# Fitting a helical minibinder to a bacterial SCP2 domain

How can one small protein cover exposed nonpolar side chains while also satisfying the polar and charged groups beside them? That is the problem posed by this site on a bacterial SCP2 domain-containing protein, and the candidate is an 88-residue helical minibinder.

Target sequence: MSTFPSLDYVQALRAHCNSLEPFNKATEWADVNLVLTFGEKRFWLKVYRGQIIDVMEYLPMSNAFGYRVVVSGQEDAWRDLMSGTKSWALLSTGRITIDGDLLEANRIHEALCLLVESLADVPEEK

Starting binder: MSEIEEMRESLKAELEKLLKDEEARRYMREELDELFEQAEDVYEAIFIARRFARVARKAARKNLTLEEIKELMEEVAEDFEEYKRRRQ

Folding the sequences together gives this model.
């Protein structure tokens, strides 16, 4: 079951991103961890040499895992994206943000854009 | 209209809503056009767009002077040049 926002959904998102040649290329030399926030739900993603190689639910009070980049938005912004709102509109207006270590974020800028855009291509399954 | 052109026009519309100072709006529109002429793909355009919008929102929220806006936009241009260089 891949209901947004759930770990199963993020695993589907991971599989989708990993299938994209531009994502593989943009992360070819990456060794970076990021947090993806859907409102109050947070997920930790490990990006290593062309792939998202691990995902887990991130509980800040319980998890000690490091990360350098945060991609965030309220649930309604992400649902608008899934319903057809352009990813660049959400990014440019700040409804979805990329923050953290700017050097690291800029290094994989294309991959972060592809990650956000990919929610439009990963449907919920019930 | 291409996705990059659509993005540029959307940013100009947002700028018109955010800033009331005609001189600041003119400066930022001209700078946006210059930066978008240098964008070679959608990712470069998004890079510019996010930063441009942040400056416009900050300028409106903090009532920034034209000189302060120019400083921030110079930083955007420098960051974009560095980003493009690293992509090569």
């Amino acid at each position: 079951m891949s209901t947004f926002p759930s770990l199963d959904y993020v695993q589907a998102l991971r599989a989708h991103c990993n299938s994209l040649e531009p994502f593989n290329k943009a992360t070819e030399w990456a060794d970076v961890n990021l947090v993806l926030t859907f409102g109050e739900k947070r997920f930790w993603l490990k990006v290593y040499r062309g792939q998202i190689i691990d995902v887990m639910e991130y509980l800040p009070m319980s998890n000690a895992f490091g990360y350098r980049v945060v991609v965030s938005g309220q649930e309604d912004a992400w649902r608008d994206l899934m319903s057809g709102t352009k990813s660049w509109a959400l990014l440019s207006t700040g409804r979805i943000t990329i923050d953290g270590d700017l050097l690291e974020a800029n290094r994989i800028h294309e991959a972060l854009c592809l990650l956000v855009e990919s929610l439009a291509d990963v449907p919920e399954e019930k | 209209m291409s996705e990059i052109e659509e993005m540029r026009e959307s940013l100009k519309a947002e700028l018109e809503k955010l800033l009331k100072d005609e001189e600041a709006r003119r400066y930022m529109r001209e700078e946006l056009d210059e930066l978008f002429e240098q964008a070679e793909d959608v990712y470069e355009a998004i890079f510019i767009a996010r930063r441009f919008a942040r400056v416009a929102r900050k300028a409106a929220r903090k009532n920034l002077t034209l000189e302060e806006i120019k400083e921030l936009m110079e930083e955007v241009a420098e960051d974009f040049e560095e980003y493009k260089r690293r992509r090569q």

All structures and binding effects here come from computation, not experiment.

At the start, binder helix 1 lies against target W88. Helix 3 crosses the target's nonpolar L91 and C113 and reaches its strand at I98 and D99, while helix 4 meets target E110. Each trial mutates the reference, meaning the best binder so far, and its mutations are kept only if they improve on it.

## The nonpolar patch and its polar rim

Problem: Trial 1 changes L to M at position 11, Y to F at 43, I to L at 46 and M to L at 73. Binder Y43 lies against target E110, C113 and L114, and I46 against target W88, L91 and C113. L11 grazes target S92, and M73 has no lasting contact. What follows?

Solution: The set is predicted to stabilize the complex and becomes the reference. F43 and L46 keep the same partners, while M11 settles against target S92. A closer nonpolar fit may be responsible, though no single mutation can be credited.

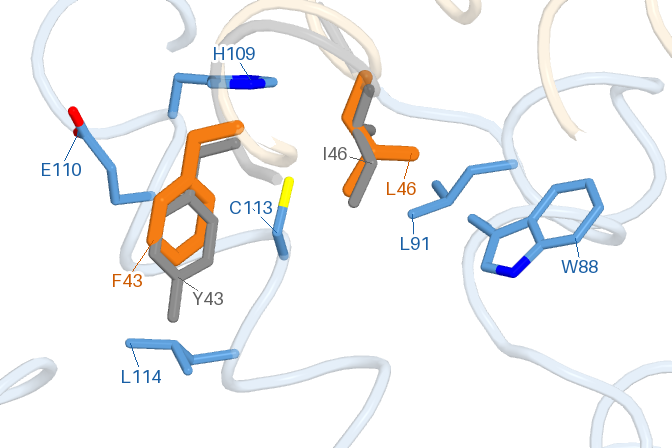
Y to F at 43 and I to L at 46, with old side chains gray, new ones orange and target residues, including W88 and C113, blue. These views use one predicted model apiece and draw its polar contacts as dashes; the text follows the consensus of the predictions, so the two can differ.

Problem: Trial 2 changes F to V at position 47, R to Q at 51, A to L at 53 and D to E at 79. Binder F47 rests on target N106 and H109, and the others only brush the target. Does stability shift?

Solution: The prediction is essentially unchanged, so the reference stays. V47 touches only target H109, while L53 gains target S92 and T93. These effects may offset each other.

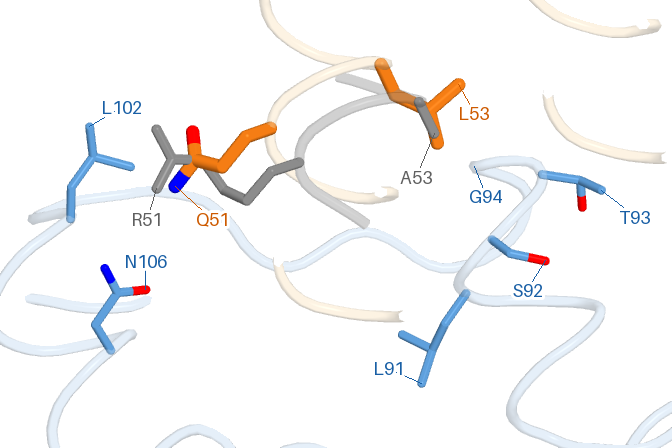
A to L at 53 and R to Q at 51, near target S92, T93 and N106.

Problem: Trial 3 changes R to T at position 50, R to E at 51, D to G at 79 and Y to H at 83. Binder R50 hydrogen-bonds to target N106 and H109, and Y83 to target E110. R51 and D79 skim target N106. How does the complex respond?

Solution: A large loss is predicted, with no reliable placement of the binder. Disturbing R50 and Y83 together may remove too much support around target H109.

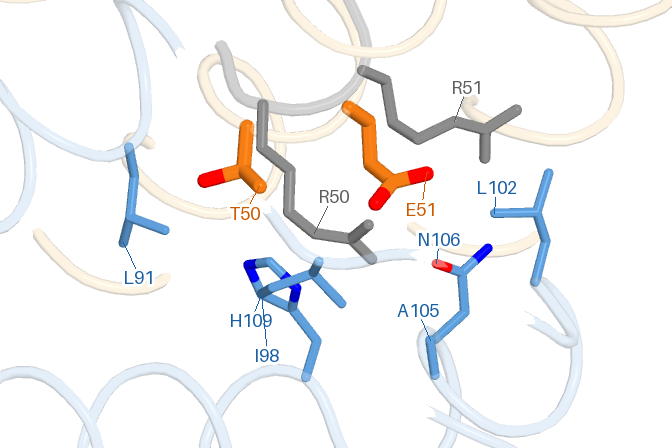
R to T at 50 and R to E at 51, near target I98, N106 and H109.

Problem: Trial 4 changes E to R at position 3, E to D at 14, F to L at 47 and R to Q at 51. The old residues respectively meet target W88, T93, H109 and, faintly, N106. What would you expect?

Solution: These mutations are predicted to destabilize the complex greatly. The binder's position becomes uncertain, so contacts cannot identify the cause.

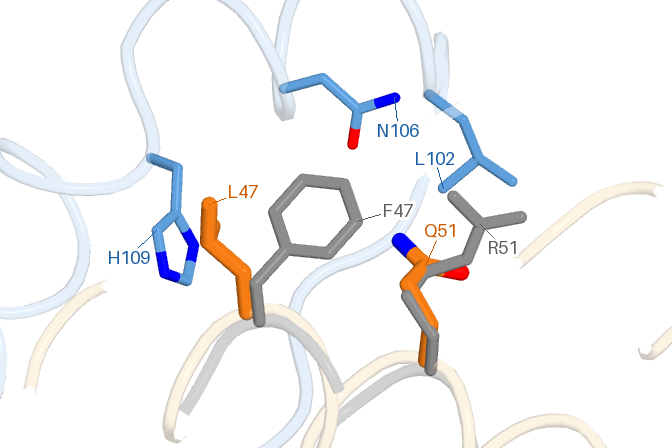
F to L at 47 and R to Q at 51, overlaid on the reference pose near target L102, N106 and H109.

## The target's strand and the charged edges

Problem: Trial 5 changes M to T at position 11, A to N at 53 and R to D at 54. Binder M11 and, lightly, A53 touch target S92, while R54 forms a salt bridge with target D99. What happens?

Solution: The predicted loss is large. D54 now places a negative charge beside target D99, and T11 hardly reaches target S92. Repulsion between the carboxylates is a likely contributor.

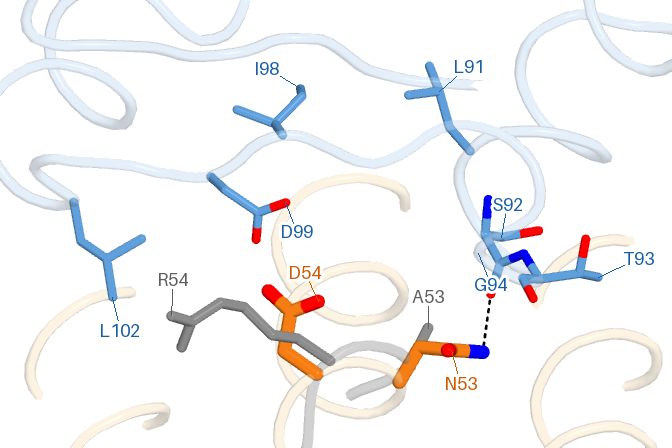
R to D at 54 and A to N at 53, near target S92, D99 and L102.

Problem: Trial 6 changes L to F at position 46, R to M at 51 and Y to E at 83. Binder L46 occupies the nonpolar patch, R51 grazes target L102, and Y83 covers target H109 and E110. Which way does the balance tip?

Solution: It tips toward a large predicted loss. F46 reaches more of the target and M51 rests on target L102, but E83 faces the like charge of target E110, and binder R54 loses its salt bridge. The electrostatic cost probably outweighs the added packing.

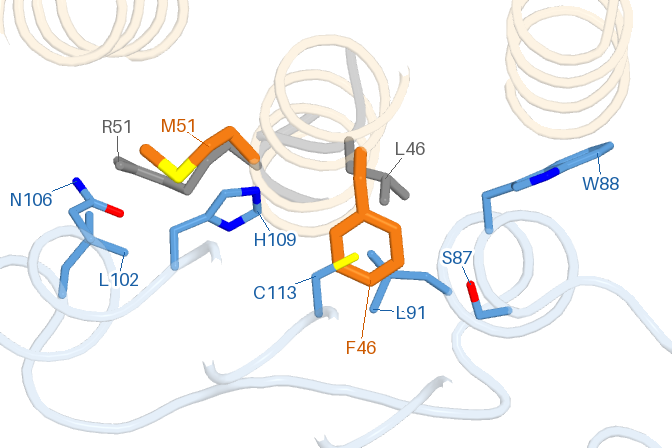
L to F at 46 and R to M at 51, near target W88, L102 and H109.

Problem: Trial 7 changes R to L at position 57 and R to E at 86. Binder R57 skims target T93, G94 and T97, and R86 lies against target R107 despite their shared charge. What does this pair do?

Solution: It is predicted to destabilize the complex severely. L57 meets target G94, but E86 forms no salt bridge with target R107 and has no steady partner. Binder R54 also leaves target L102. The arginines may contribute packing that charge alone would not suggest.

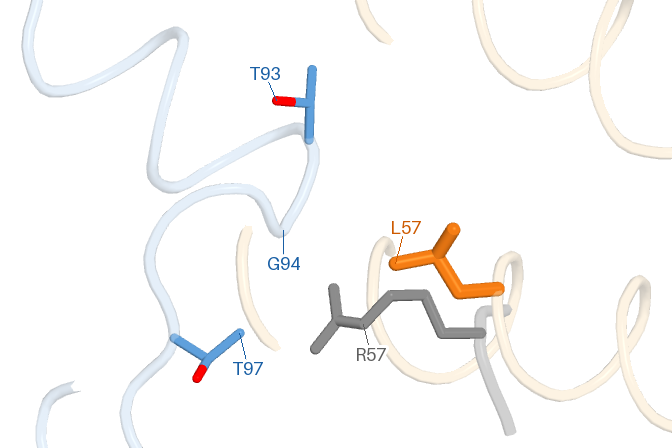
R to L at 57, beside target T93, G94 and T97.

Problem: Trial 8 changes E to S at position 6, E to D at 14, A to L at 53 and R to L at 86. The old residues respectively touch target W88, T93, S92 (only just) and R107. How does it fare?

Solution: A large predicted loss results, without a dependable binding arrangement. L53 is tolerated in trial 2, so suspicion falls more on the other mutations.

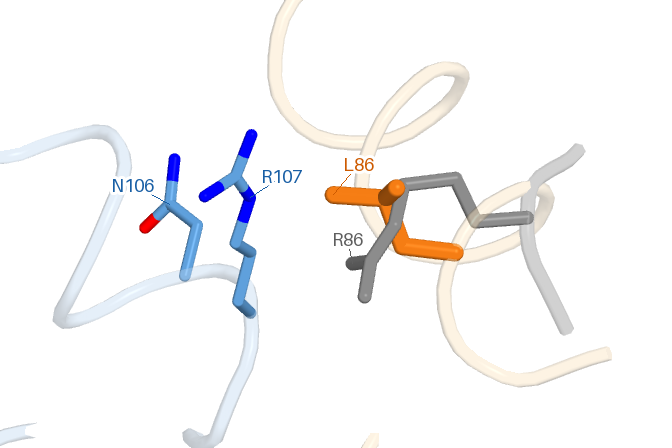
R to L at 86, with target N106 and R107.

## The target's helices around S92 and H109

Problem: Trial 9 changes S to F at position 10, F to N at 43, R to Y at 51 and Y to K at 83. Binder S10 and R51 make glancing contacts, F43 covers target E110, C113 and L114, and Y83 hydrogen-bonds to target E110. What is the net effect?

Solution: The combination is predicted to destabilize the complex strongly. F10 gains packing on target W88, Y51 a hydrogen bond to target N106, and K83 a salt bridge to target E110. However, N43 leaves target C113 and L114, and the new contacts may not repay that lost nonpolar cover.

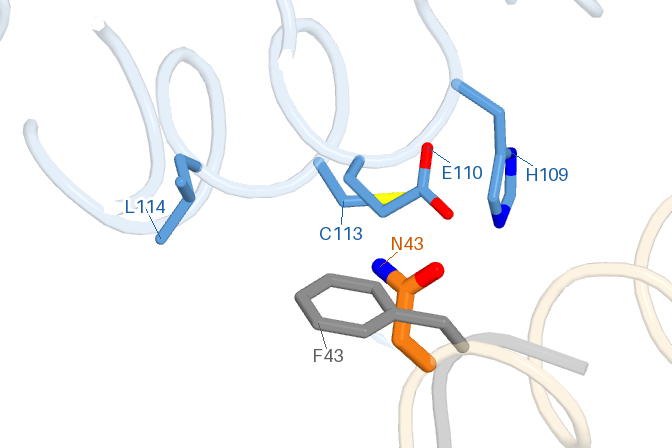
F to N at 43, with target H109, E110, C113 and L114.

Problem: Trial 10 changes E to S at position 14, A to M at 49 and R to Q at 57. Binder E14 and, faintly, R57 touch target T93, while A49 sits on target S92. Where does this leave the design?

Solution: Predicted stability stays about level, and the reference stands. S14 hydrogen-bonds to the backbone of target S92 and M49 reaches target W88, but binder L46 loses target L91. The trade appears even.

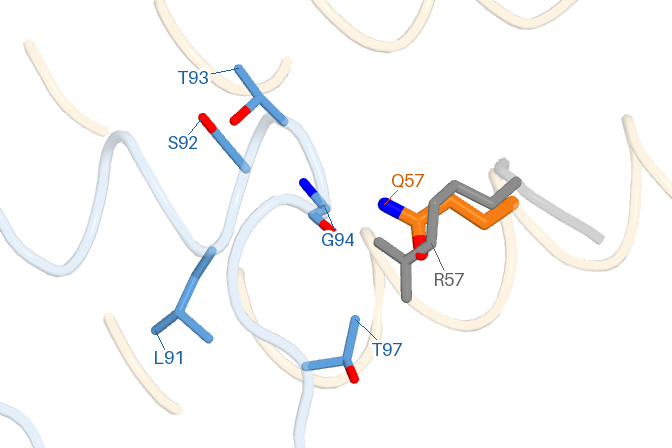
R to Q at 57, near target T93, G94 and T97.

Problem: Trial 11 changes M to Q at position 7, F to T at 47, R to W at 50 and D to A at 79. Binder M7 touches target W88, F47 and R50 engage target N106 and H109, and D79 grazes N106. What results?

Solution: The predicted loss is large, and no trustworthy pose emerges. Polar replacements for M7 and F47 could weaken packing, or tryptophan could be too bulky at 50.

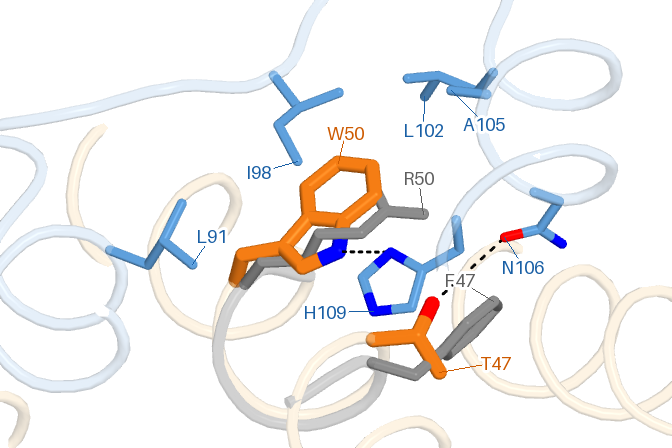
R to W at 50 and F to T at 47, near target L91, I98 and H109.

Problem: Trial 12 changes E to F at position 14 and R to E at 86. Binder E14 rests on target T93, and R86 on target R107. Gain, loss or neither?

Solution: It is a predicted loss. F14 still touches target T93, while E86 again lacks a steady partner. The overlap with trial 7 points toward position 86 without isolating it.

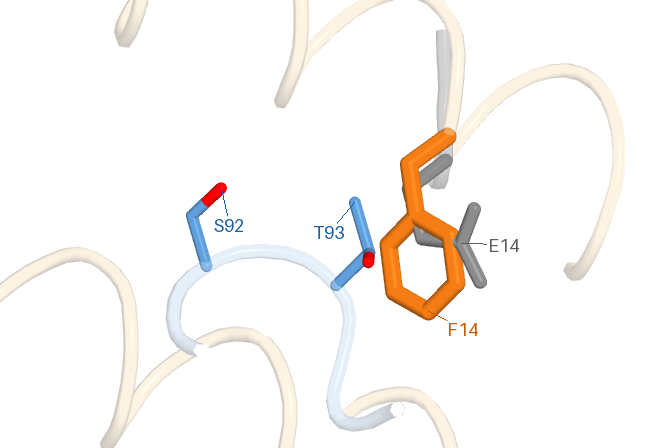
E to F at 14, beside target S92 and T93.

Problem: Trial 13 changes E to Q at position 6, F to Y at 47, R to Y at 57 and Y to W at 83. Binder E6 meets target W88, F47 and Y83 share target H109, and R57 brushes target G94. How do these mutations play out?

Solution: They are predicted to destabilize the complex greatly, leaving the binder's placement unresolved. Larger rings might crowd target H109, but no contacts are available to confirm this.

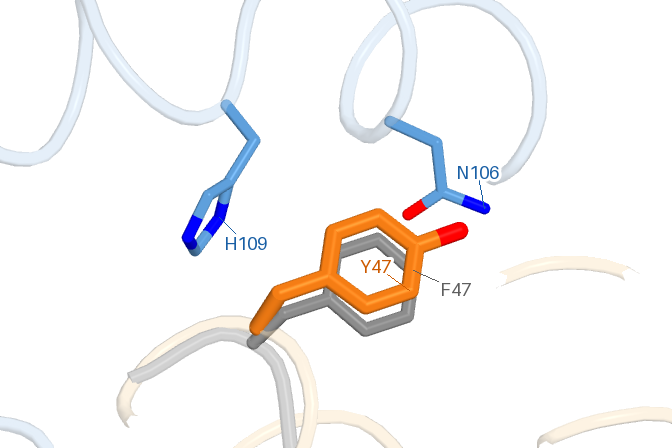
F to Y at 47, beside target N106 and H109.

Problem: Trial 14 changes M to F at position 11, E to D at 14 and R to I at 57. Binder M11 contacts target S92, while E14 and, lightly, R57 contact target T93. What is your prediction?

Solution: Another large loss is predicted, with no settled pose. Every variant carrying D14 ends this way, perhaps because aspartate suits helices poorly, though it is never tested alone.

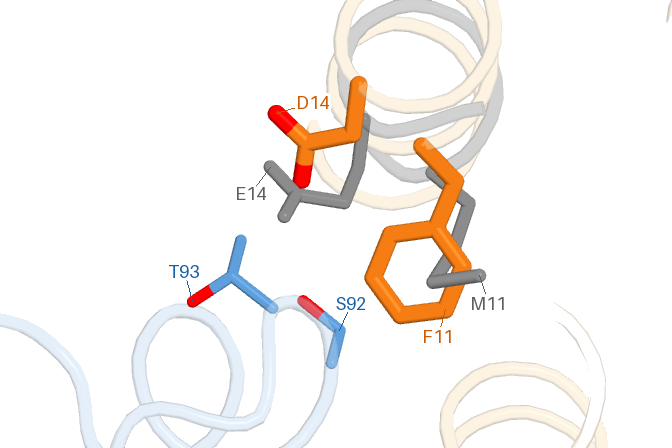
E to D at 14 and M to F at 11, overlaid on the reference pose beside target S92 and T93.

Problem: Trial 15 changes S to A at position 10, F to W at 43 and R to D at 57. Binder F43 covers target E110, C113 and L114, while S10 and R57 skim target T93. What changes?

Solution: The set brings a large predicted loss. W43 keeps the same partners, D57 has none, and binder E14 leaves target T93. These modest contact changes do not explain the size of the loss.

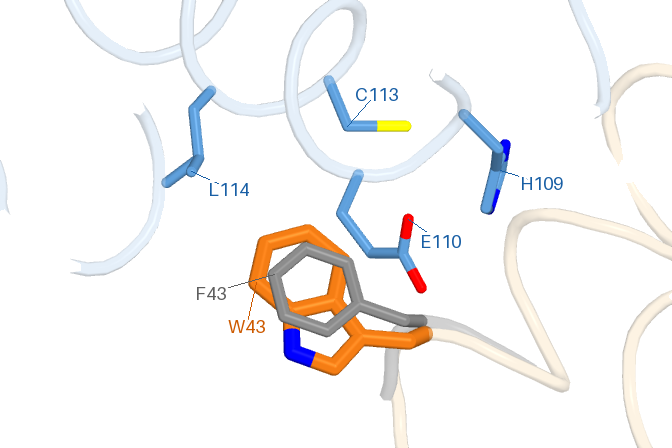
F to W at 43, with target H109, E110, C113 and L114.

## The surface around target L91, T93 and I98

Problem: Trial 16 changes F to S at position 47, R to V at 50 and R to H at 87. Binder F47 and R50 engage target N106 and H109, and R87 forms a salt bridge with target E110. How does this compare?

Solution: The mutations are predicted to destabilize the complex. V50 finds target L91 and I98, but S47 loses target N106, and H87 trades the salt bridge for a hydrogen bond and packing. Those costs may exceed any benefit from valine.

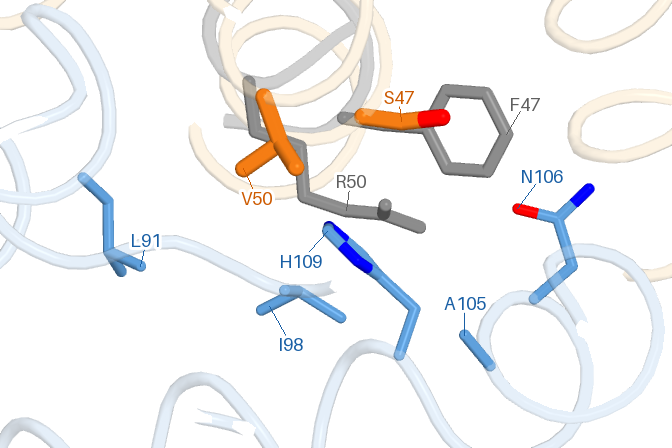
R to V at 50 and F to S at 47, near target L91, I98 and H109.

Problem: Trial 17 changes E to A at position 6, R to Q at 57 and R to A at 86. The old residues respectively meet target W88, T93 (lightly) and R107. What is the effect?

Solution: The predicted loss is large. A6 retains target W88 and Q57 hydrogen-bonds to the backbone of target T93, but A86 loses contact and binder R54 leaves target L102. Since trial 10 tolerates Q57, the alanines are likelier causes.

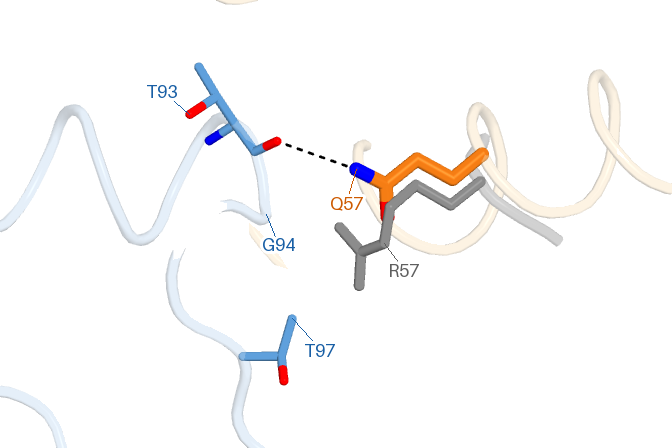
R to Q at 57, beside target T93, G94 and T97.

Problem: Trial 18 changes S to A at position 10, R to I at 50 and R to H at 51. Binder R50 lies on target I98 and hydrogen-bonds to target N106 and H109, while S10 and R51 make only faint contacts. What comes of this?

Solution: A predicted gain makes this the new reference. I50 presses against target L91, and H51 touches target L102 and hydrogen-bonds to target N106. A10 has no steady contact, and binder R54 loses its salt bridge. Plausibly, isoleucine suits the nonpolar surface while histidine takes over part of R50's polar role.

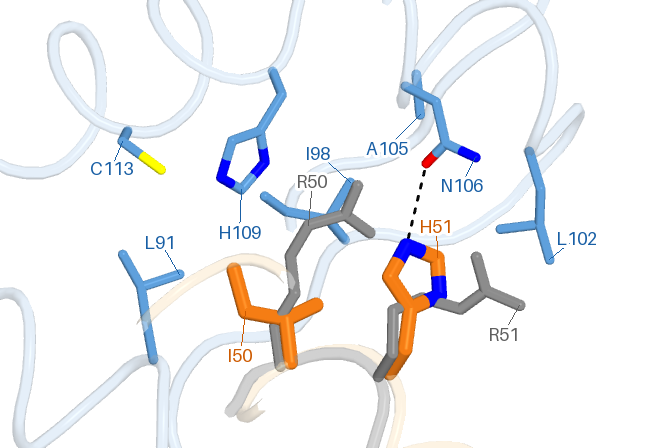
R to I at 50 and R to H at 51, near target L91, L102 and N106.

Problem: Trial 19 changes E to G at position 14 and A to I at 49. Binder E14 rests on target T93, and A49 on target S92. How does the complex respond?

Solution: The pair is predicted to stabilize the complex and is kept. I49 spans target L91 and S92, while G14 scarcely touches the target. Binder A10, L18 and D79 gain target W88, T93 and N106 respectively, although L46 loses target L91 and H51 loses target L102. Adding bulk at 49 while removing it at 14 may let the helices seat better.

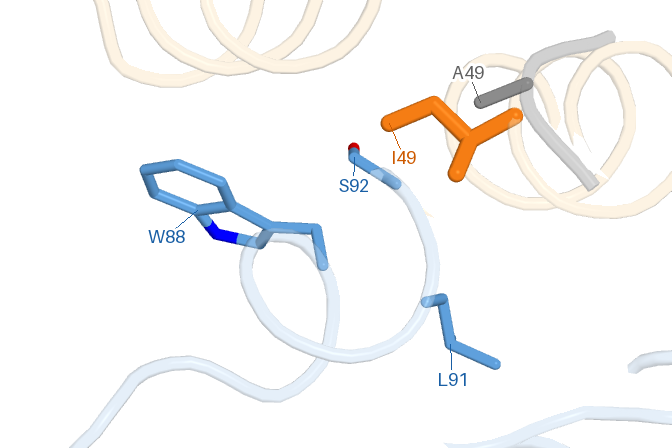
A to I at 49, beside target W88, L91 and S92.

## The whole interface

The best design comes from trial 19 and also carries the mutations of trials 1 and 18. Together they give a large predicted gain over the start, with a confidently modelled interface.

Final binder: MSEIEEMREAMKAGLEKLLKDEEARRYMREELDELFEQAEDVFEALFIIIHFARVARKAARKNLTLEEIKELLEEVAEDFEEYKRRRQ

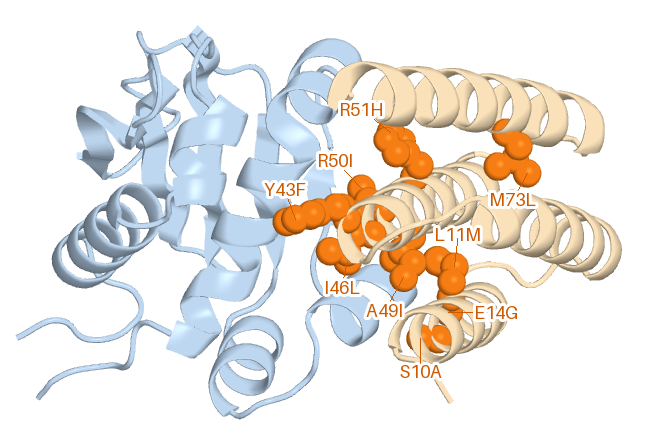
The final complex, with the target pale blue, the binder pale orange and side chains that differ from the start as orange spheres.

The predictions favor a nonpolar face on binder helix 3: F43 over target C113 and L114, L46 against target W88, I49 and I50 on target L91, and F47 against target H109. On helix 1, they favor E3, E6, M7 and A10 around target W88, methionine at 11 against target S92, and room for L18 to reach target T93, with glycine at 14. Around this core they favor matched polar partners, with H51 and D79 hydrogen-bonding to target N106, and Y83 and R87 holding target E110.

Because mutations always come in groups, the warnings are inferences. The predictions disfavor acidic side chains facing target D99 or E110, aspartate at binder position 14, and asparagine or tryptophan at 43. Every set that replaces binder E6, Y83 or R86 also gives a predicted loss, so those side chains appear worth keeping, even though R86 sits beside a like charge.